Nanobody variants against an N-acetyltransferase domain-containing protein

Target, an N-acetyltransferase domain-containing protein: METTLRPATANDLEGILAIVNHNILHSTALYDYNVKSMEYMQQWFTEKQEAGWPVIVADIKGKVAGYGTYGTFRTKDGYKYTVEHSVYVNEDYHGKGIGKMLLADLIVLAKKQGMHSMIAGIDAENKGSIEFHKKFGFREAGLLKEVGFKFNRWLDVVFMELHL

Starting nanobody, numbered sequentially along the chain: QVQLQESGGGLVQAGGSLRLSCAASGFTSDSYGMGWYRQAPGKEREFVAWISVYDVIFYADSVKGRFTISRDNAKNTVYLQMNSLKPEDTAVYYCARWNLDGGRFRYYWGQGTQVTVSS

Folding the sequences together gives this model.
């Protein structure tokens, strides 16, 4: 099965929303509690486009198998060359290298956009994701203990950093 | 000031061929990719084909083997060769360009060109 990697359009938002809401309900990749609406996703996409941040999708047979983006790490102007990324793969498409394709492309895009650093915030218990990022050259930059709370438990977050 | 201009659409019988062109003008920086989308009446705009600045090419499953995307960098133009056309290919075809302008990734769209495939 061939994966198409391309910039997202508004027609992809339903597929992106499905991935977001799955993670809100079932994972510690997102620390939201309530599912999002299509109206929220449309505003989110508008804000990405106005700010000039990329949104890319992995398309398999017309379905959004994954998406990736990056944007503001922190809002103060001194952070303007540092971005934080998000990469999510629909669980039905795990094990096909889609996460690798998405992150590799985001790194290229961030370099072309003149960014200096890329940050990932990862559940410290997600050893697979930590090792995945290390293979791209990310280094562990810090551990924040008990800063997330979801599923009635405290979560530690590892921040990893890649200089671009 | 920037513009994408499609051409080459028209009426063709099933099994026939058309070649679409999209000329880009007014852009001062390189694209990250160009491609084609289409929209049939009453349907959402759908992906057809994409070619990156490094000539990595992608197709929708519905057009693989029948459509070929290509690019002429000297003319800043992308093409879509459409062979073995079916009535289901009837749509307005839009050229799209994804560009990095002023530190921002932005989409640009053409006005569209009508392709009608009669049975």
């Amino acid at each position: 099965m061939e994966t198409t990697l391309r910039p997202a359009t508004a027609n992809d938002l339903e597929g992106i929303l499905a991935i977001v809401n799955h993670n809100i309900l079932h994972s510690t990749a997102l620390y939201d509690y309530n599912v999002k609406s299509m109206e929220y996703m449309q505003q989110w996409f508008t804000e990405k486009q106005e700010a000039g941040w990329p949104v890319i999708v992995a398309d398999i047979k017309g379905k959004v198998a994954g998406y990736g983006t990056y944007g503001t790490f922190r809002t103060k102007d001194g952070y303007k060359y540092t971005v934080e990324h998000s990469v999510y793969v629909n669980e039905d498409y795990h094990g096909k290298g889609i996460g690798k394709m998405l992150l590799a492309d985001l790194i290229v895009l961030a370099k072309k956009q003149g960014m200096h650093s890329m940050i990932a915030g990862i559940d410290a218990e997600n050893k697979g994701s930590i090792e995945f990022h290390k293979k791209f050259g990310f280094r562990e930059a810090g551990l924040l203990k008990e800063v997330g709370f979801k599923f009635n438990r405290w979560l530690d977050v590892v921040f990893m950093e890649l200089h671009l | 000031q920037v513009q994408l201009q499609e051409s080459g659409g028209g009426l063709v019988q099933a099994g026939g061929s058309l070649r679409l062109s999209c000329a880009a003008s007014g852009f001062t920086s390189d694209s990250y990719g160009m491609g084609w989308y289409r929209q049939a009446p009453g349907k959402e705009r759908e992906f057809v084909a994409w070619i990156s600045v490094y000539d990595v090419i992608f197709y929708a499953d519905s057009v693989k083997g029948r459509f070929t995307i290509s690019r002429d960098n000297a003319k800043n133009t992308v093409y879509l060769q459409m062979n073995s056309l079916k009535p289901e290919d009837t749509a307005v075809y839009y050229c799209a360009r994804w560009n990095l302008d002023g530190g921002r990734f932005r989409y640009y769209w053409g006005q569209g060109t009508q392709v009608t495939v009669s049975s």

All structures and outcomes here are computed predictions, and none has been checked by experiment.

1. The starting nanobody is the first reference, and the replacement is F to Y at position 58, where CDR2 rests against target T4. This is expected to help, and the variant becomes the reference. Y58 still lies on T4, so the contacts do not explain the gain.

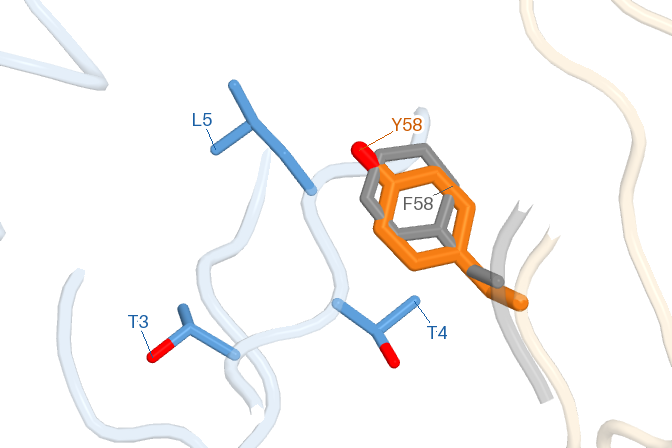
F to Y at position 58, with the old side chain gray, the new one orange and target T3, T4 and L5 blue. Throughout, dashed lines are the polar contacts of just the one model drawn; the text follows the consensus of the predictions, so the two can differ.

2. Y to L at position 54 changes a CDR2 residue that touches target V108. Little difference is expected, and the reference stays. L54 meets the same valine, which suggests that this nonpolar contact does not need a ring.

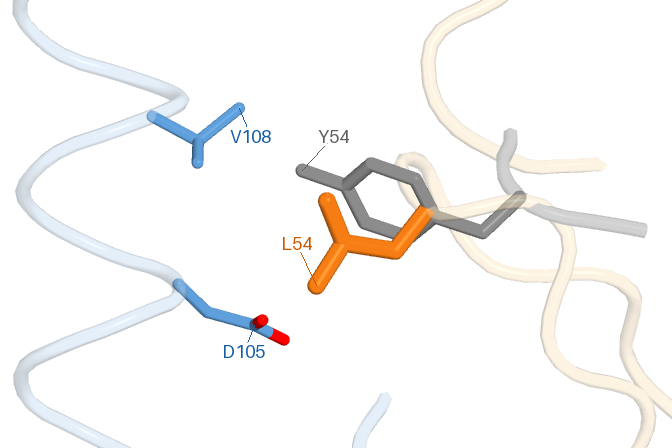
Y to L at position 54, beside target D105 and V108.

3. The replacement is F to I at position 105 in CDR3. F105 lies against target P54, L109 and Q113 and shares a backbone-to-backbone hydrogen bond with target G52. The change is expected to hurt badly and is dropped. I105 keeps all of these but L109. Binder Y32 gains contacts with target L109, K112 and Q113, while binder Y107 loses its hydrogen bond to the backbone of target P7. In this reference, the smaller side chain may shift how the neighboring residues sit.

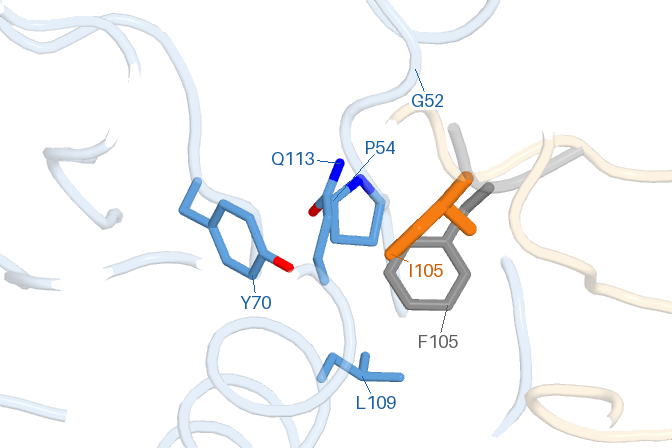
F to I at position 105, among target G52, P54, L109 and Q113.

4. F to M at position 105 puts a flexible chain in place of the ring that meets target P54, L109 and Q113. This is expected to hurt greatly, so F105 stays. The variant cannot be placed reliably on the target, leaving no contacts to interpret.

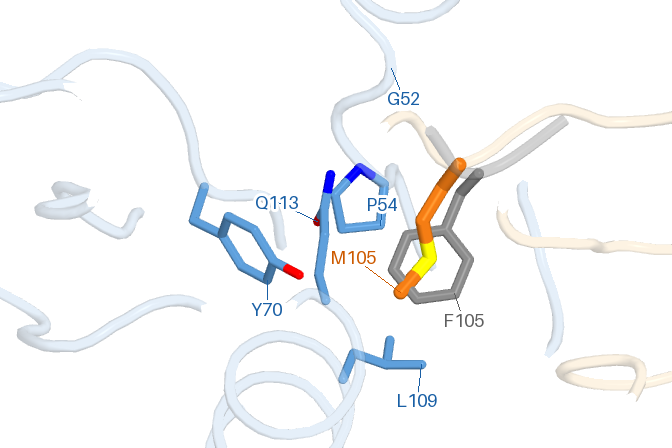
F to M at position 105, with target P54, L109 and Q113.

5. G to R at position 103 adds a long side chain where the CDR3 backbone hydrogen-bonds to target Q113. The predicted effect is neutral, and glycine is retained. R103 keeps that bond, reaches target Y81 and bonds to the backbone of target Q113 and G114. The cost of immobilizing and desolvating arginine may cancel these additions.

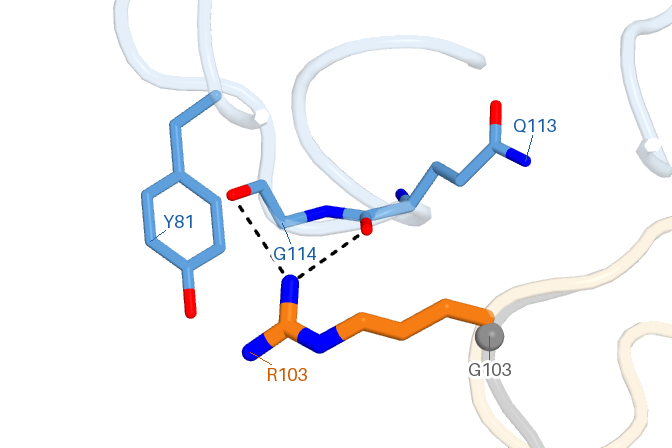
G to R at position 103, near target Y81, Q113 and G114.

6. This trial combines W to N at position 50 with Y to I at position 58. In the reference, these CDR2 rings touch target P7 and T4, respectively. The pair is expected to hurt severely, and neither replacement is kept. No dependable binding arrangement emerges. Losing both broad aromatic surfaces is a plausible cause, but their separate effects are unknown.

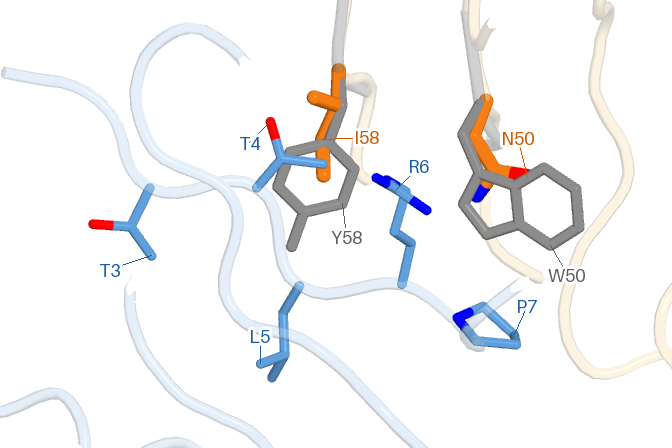
W to N at position 50 and Y to I at position 58, overlaid on the reference pose beside target T3 through P7.

7. F to V at position 105 sets a short, branched side chain where the ring contacts target P54, L109 and Q113. It is expected to hurt a great deal and is set aside. The modelled placement is too uncertain for contacts to show why.

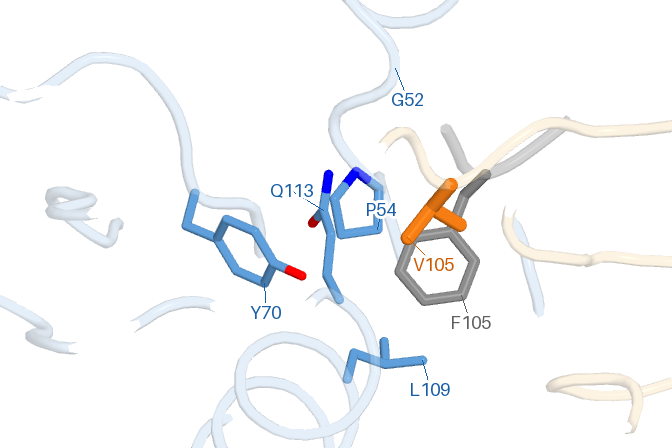
F to V at position 105, with target G52, P54, L109 and Q113.

8. R to L at position 104 alters a CDR3 residue that touches target G52 and hydrogen-bonds to the backbone of target E50. Leucine is expected to hurt, so arginine remains. L104 still touches G52, but its side chain cannot donate a hydrogen bond, which probably accounts for the loss.

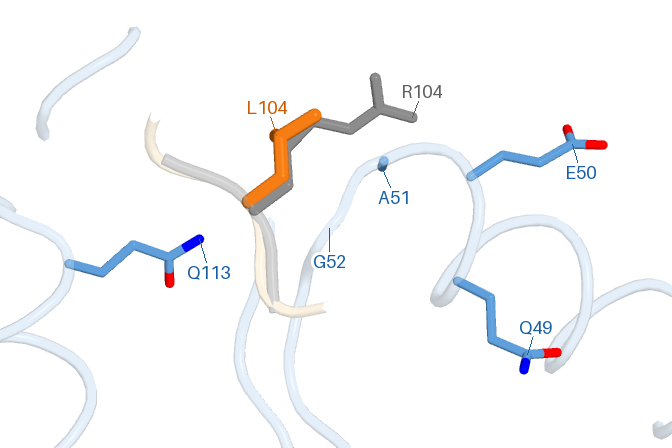
R to L at position 104, next to target E50, A51 and G52.

9. The replacement is Y to L at position 107 in CDR3. Y107 leans on target P7 and T9 and hydrogen-bonds to the P7 backbone. The change is expected to help and enters the reference. L107 keeps only the nonpolar contact with P7, but binder Y58 now reaches target T3, and binder W98 reaches target I56. A smaller residue here may let other parts of the binder settle closer.

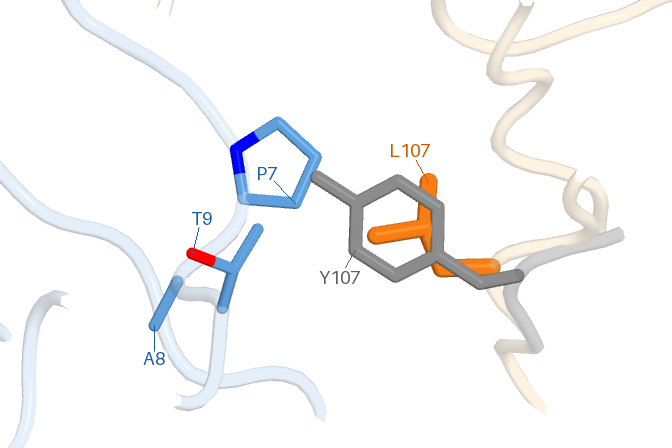
Y to L at position 107, alongside target P7, A8 and T9.

10. Y to L at position 32 in CDR1 comes together with Y to L at position 54. Y32 touches target K112, while Y54 touches target V108 and, in this reference, hydrogen-bonds to target D105. Together they are expected to help, and both carry forward. The leucines keep the K112 and V108 contacts, the D105 bond disappears, and binder F105 gains packing against target G52. Leucine may suit the nonpolar parts of this target helix. The neutral result in trial 2 points toward position 32, but that replacement is not tested alone.

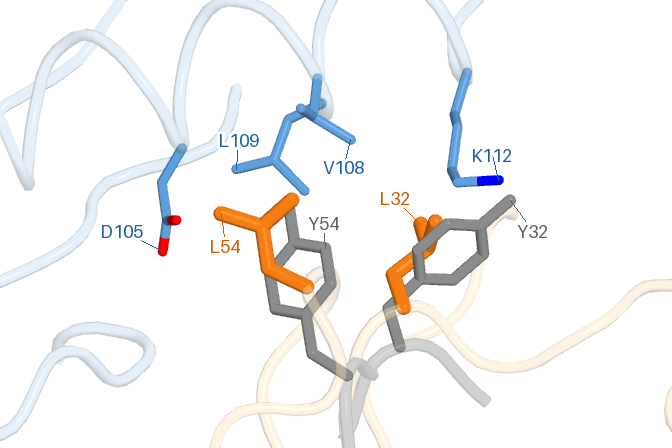
Y to L at positions 32 and 54, with target D105, V108, L109 and K112.

11. V to E at position 56 puts a negative charge on a CDR2 residue with no consistent target contact. It is expected neither to help nor to hurt, and valine stays. E56 also finds no lasting partner, which probably explains the indifference.

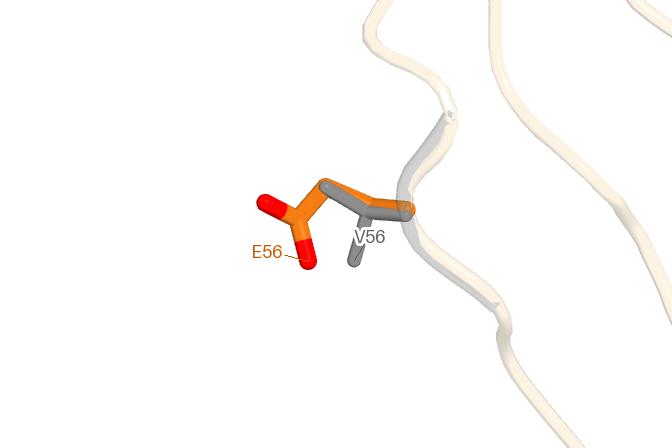
V to E at position 56, with no target residue near enough to draw.

12. F to I at position 105 is tried again, now with leucines at binder positions 32, 54 and 107. Here F105 touches target G52, W53, P54, L109 and Q113 and has its backbone bond to G52. The replacement is expected to help greatly, giving a new reference. I105 holds that bond and the P54, L109 and Q113 contacts. Binder L32 gains target L109, binder V53 gains target D105, and framework Y37 bonds to the backbone of target P7. The contrast with trial 3 suggests that isoleucine fits once the surrounding tyrosines are trimmed, though which of them matters is unresolved.

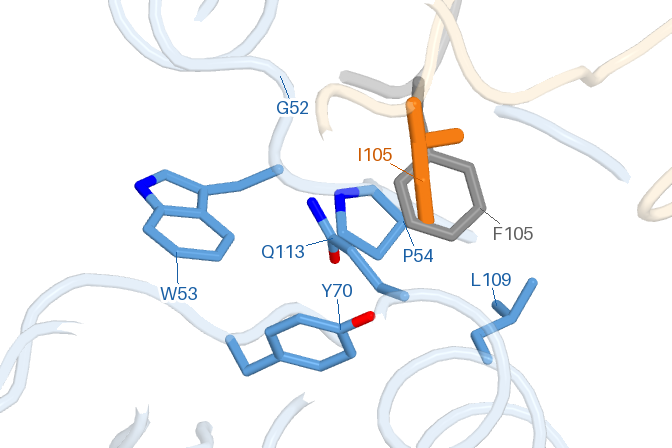
F to I at position 105, among target G52, W53, P54, L109 and Q113.

13. I to Q at position 105 brings an amide to the spot where isoleucine meets target P54, L109 and Q113. This is expected to hurt, and I105 is retained. Q105 preserves those contacts and adds hydrogen bonds to target Y70 and Q113, while binder W98 loses target V55, I56 and L109. The new bonds may not repay the cost of burying a polar group in a largely nonpolar site.

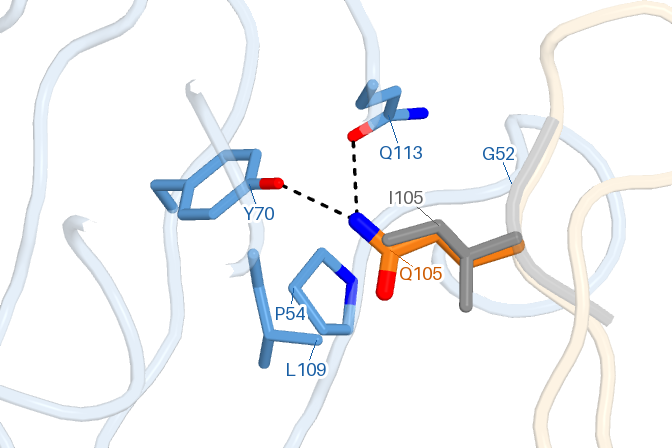
I to Q at position 105, near target P54, Y70, L109 and Q113.

14. L to Q at position 32 changes the residue lying against target L109 and K112. Glutamine is expected to hurt and is not adopted. Q32 loses L109 and only grazes K112, probably because an amide is a poorer match for the hydrocarbon parts of these side chains.

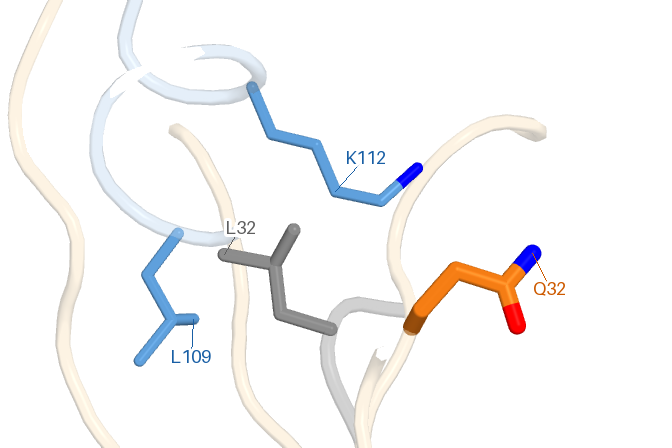
L to Q at position 32, beside target L109 and K112.

15. Y to T at position 58 shortens a side chain that now spans target T4, L5 and M101. The replacement is expected to hurt, so tyrosine stays. T58 touches only T4 and seems too short to cover the rest of the patch.

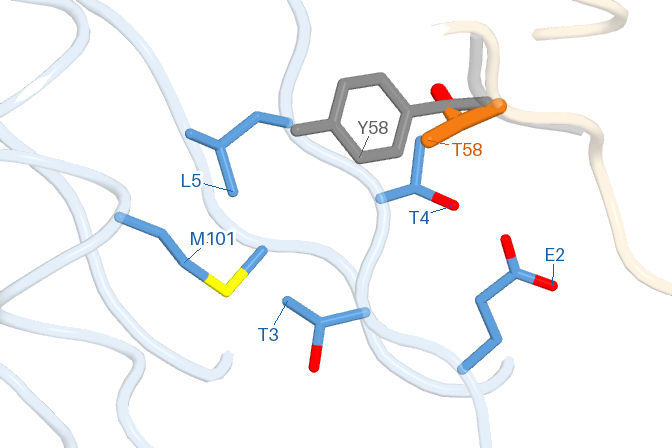
Y to T at position 58, with target T4, L5 and M101.

16. This CDR3 trial pairs W to L at position 98 with G to T at position 103. W98 touches target P7, P54, V55, I56 and L109, and the G103 backbone bonds to target Q113. No appreciable change is expected, and the reference stands. L98 merely brushes L109, T103 keeps the backbone bond, and binder R104 regains its bond to the backbone of target E50. Gains may offset losses, but the contacts do not readily explain why so much packing can be spared.

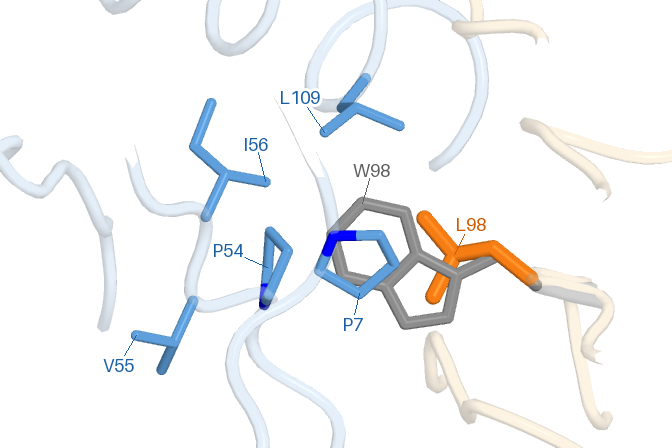
W to L at position 98, among target P7, P54, V55, I56 and L109.

The best design overall comes from trial 12. It differs from the start by carrying L32, L54, Y58, I105 and L107, which together are expected to help greatly.

Final sequence: QVQLQESGGGLVQAGGSLRLSCAASGFTSDSLGMGWYRQAPGKEREFVAWISVLDVIYYADSVKGRFTISRDNAKNTVYLQMNSLKPEDTAVYYCARWNLDGGRIRLYWGQGTQVTVSS

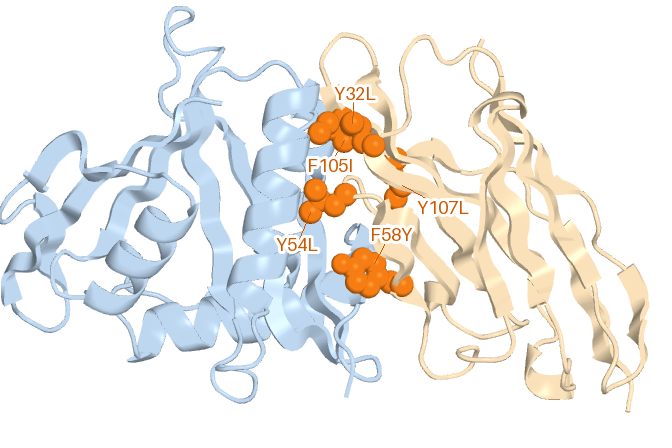
The final complex, with the target pale blue, the binder pale orange and the side chains that differ from the start as orange spheres.

The predictions favor a mostly nonpolar binder surface with polar links at its edges. Binder L32, V53 and L54 cover the target helix from A104 to K112. Binder I105 sits among target P54, L109 and Q113, with W98 nearby, although W98 can be replaced with little effect when T103 accompanies the change. Along target T4 to T9, the favored design uses aromatic Y37, F47, W50 and Y58 together with the smaller L107. Its polar links include backbone hydrogen bonds from binder positions 103 and 105 to target Q113 and G52, and a salt bridge from binder K64 to target E2.

At binder position 105, the predictions favor isoleucine when L32, L54 and L107 are present, but phenylalanine over isoleucine, methionine or valine when those positions are tyrosines. They disfavor glutamine at 32 or 105, threonine at 58, leucine in place of R104, and removal of the rings at 50 and 58 together. Overall, they appear to reward side chains that fit with their neighbors more than extra hydrogen bonds.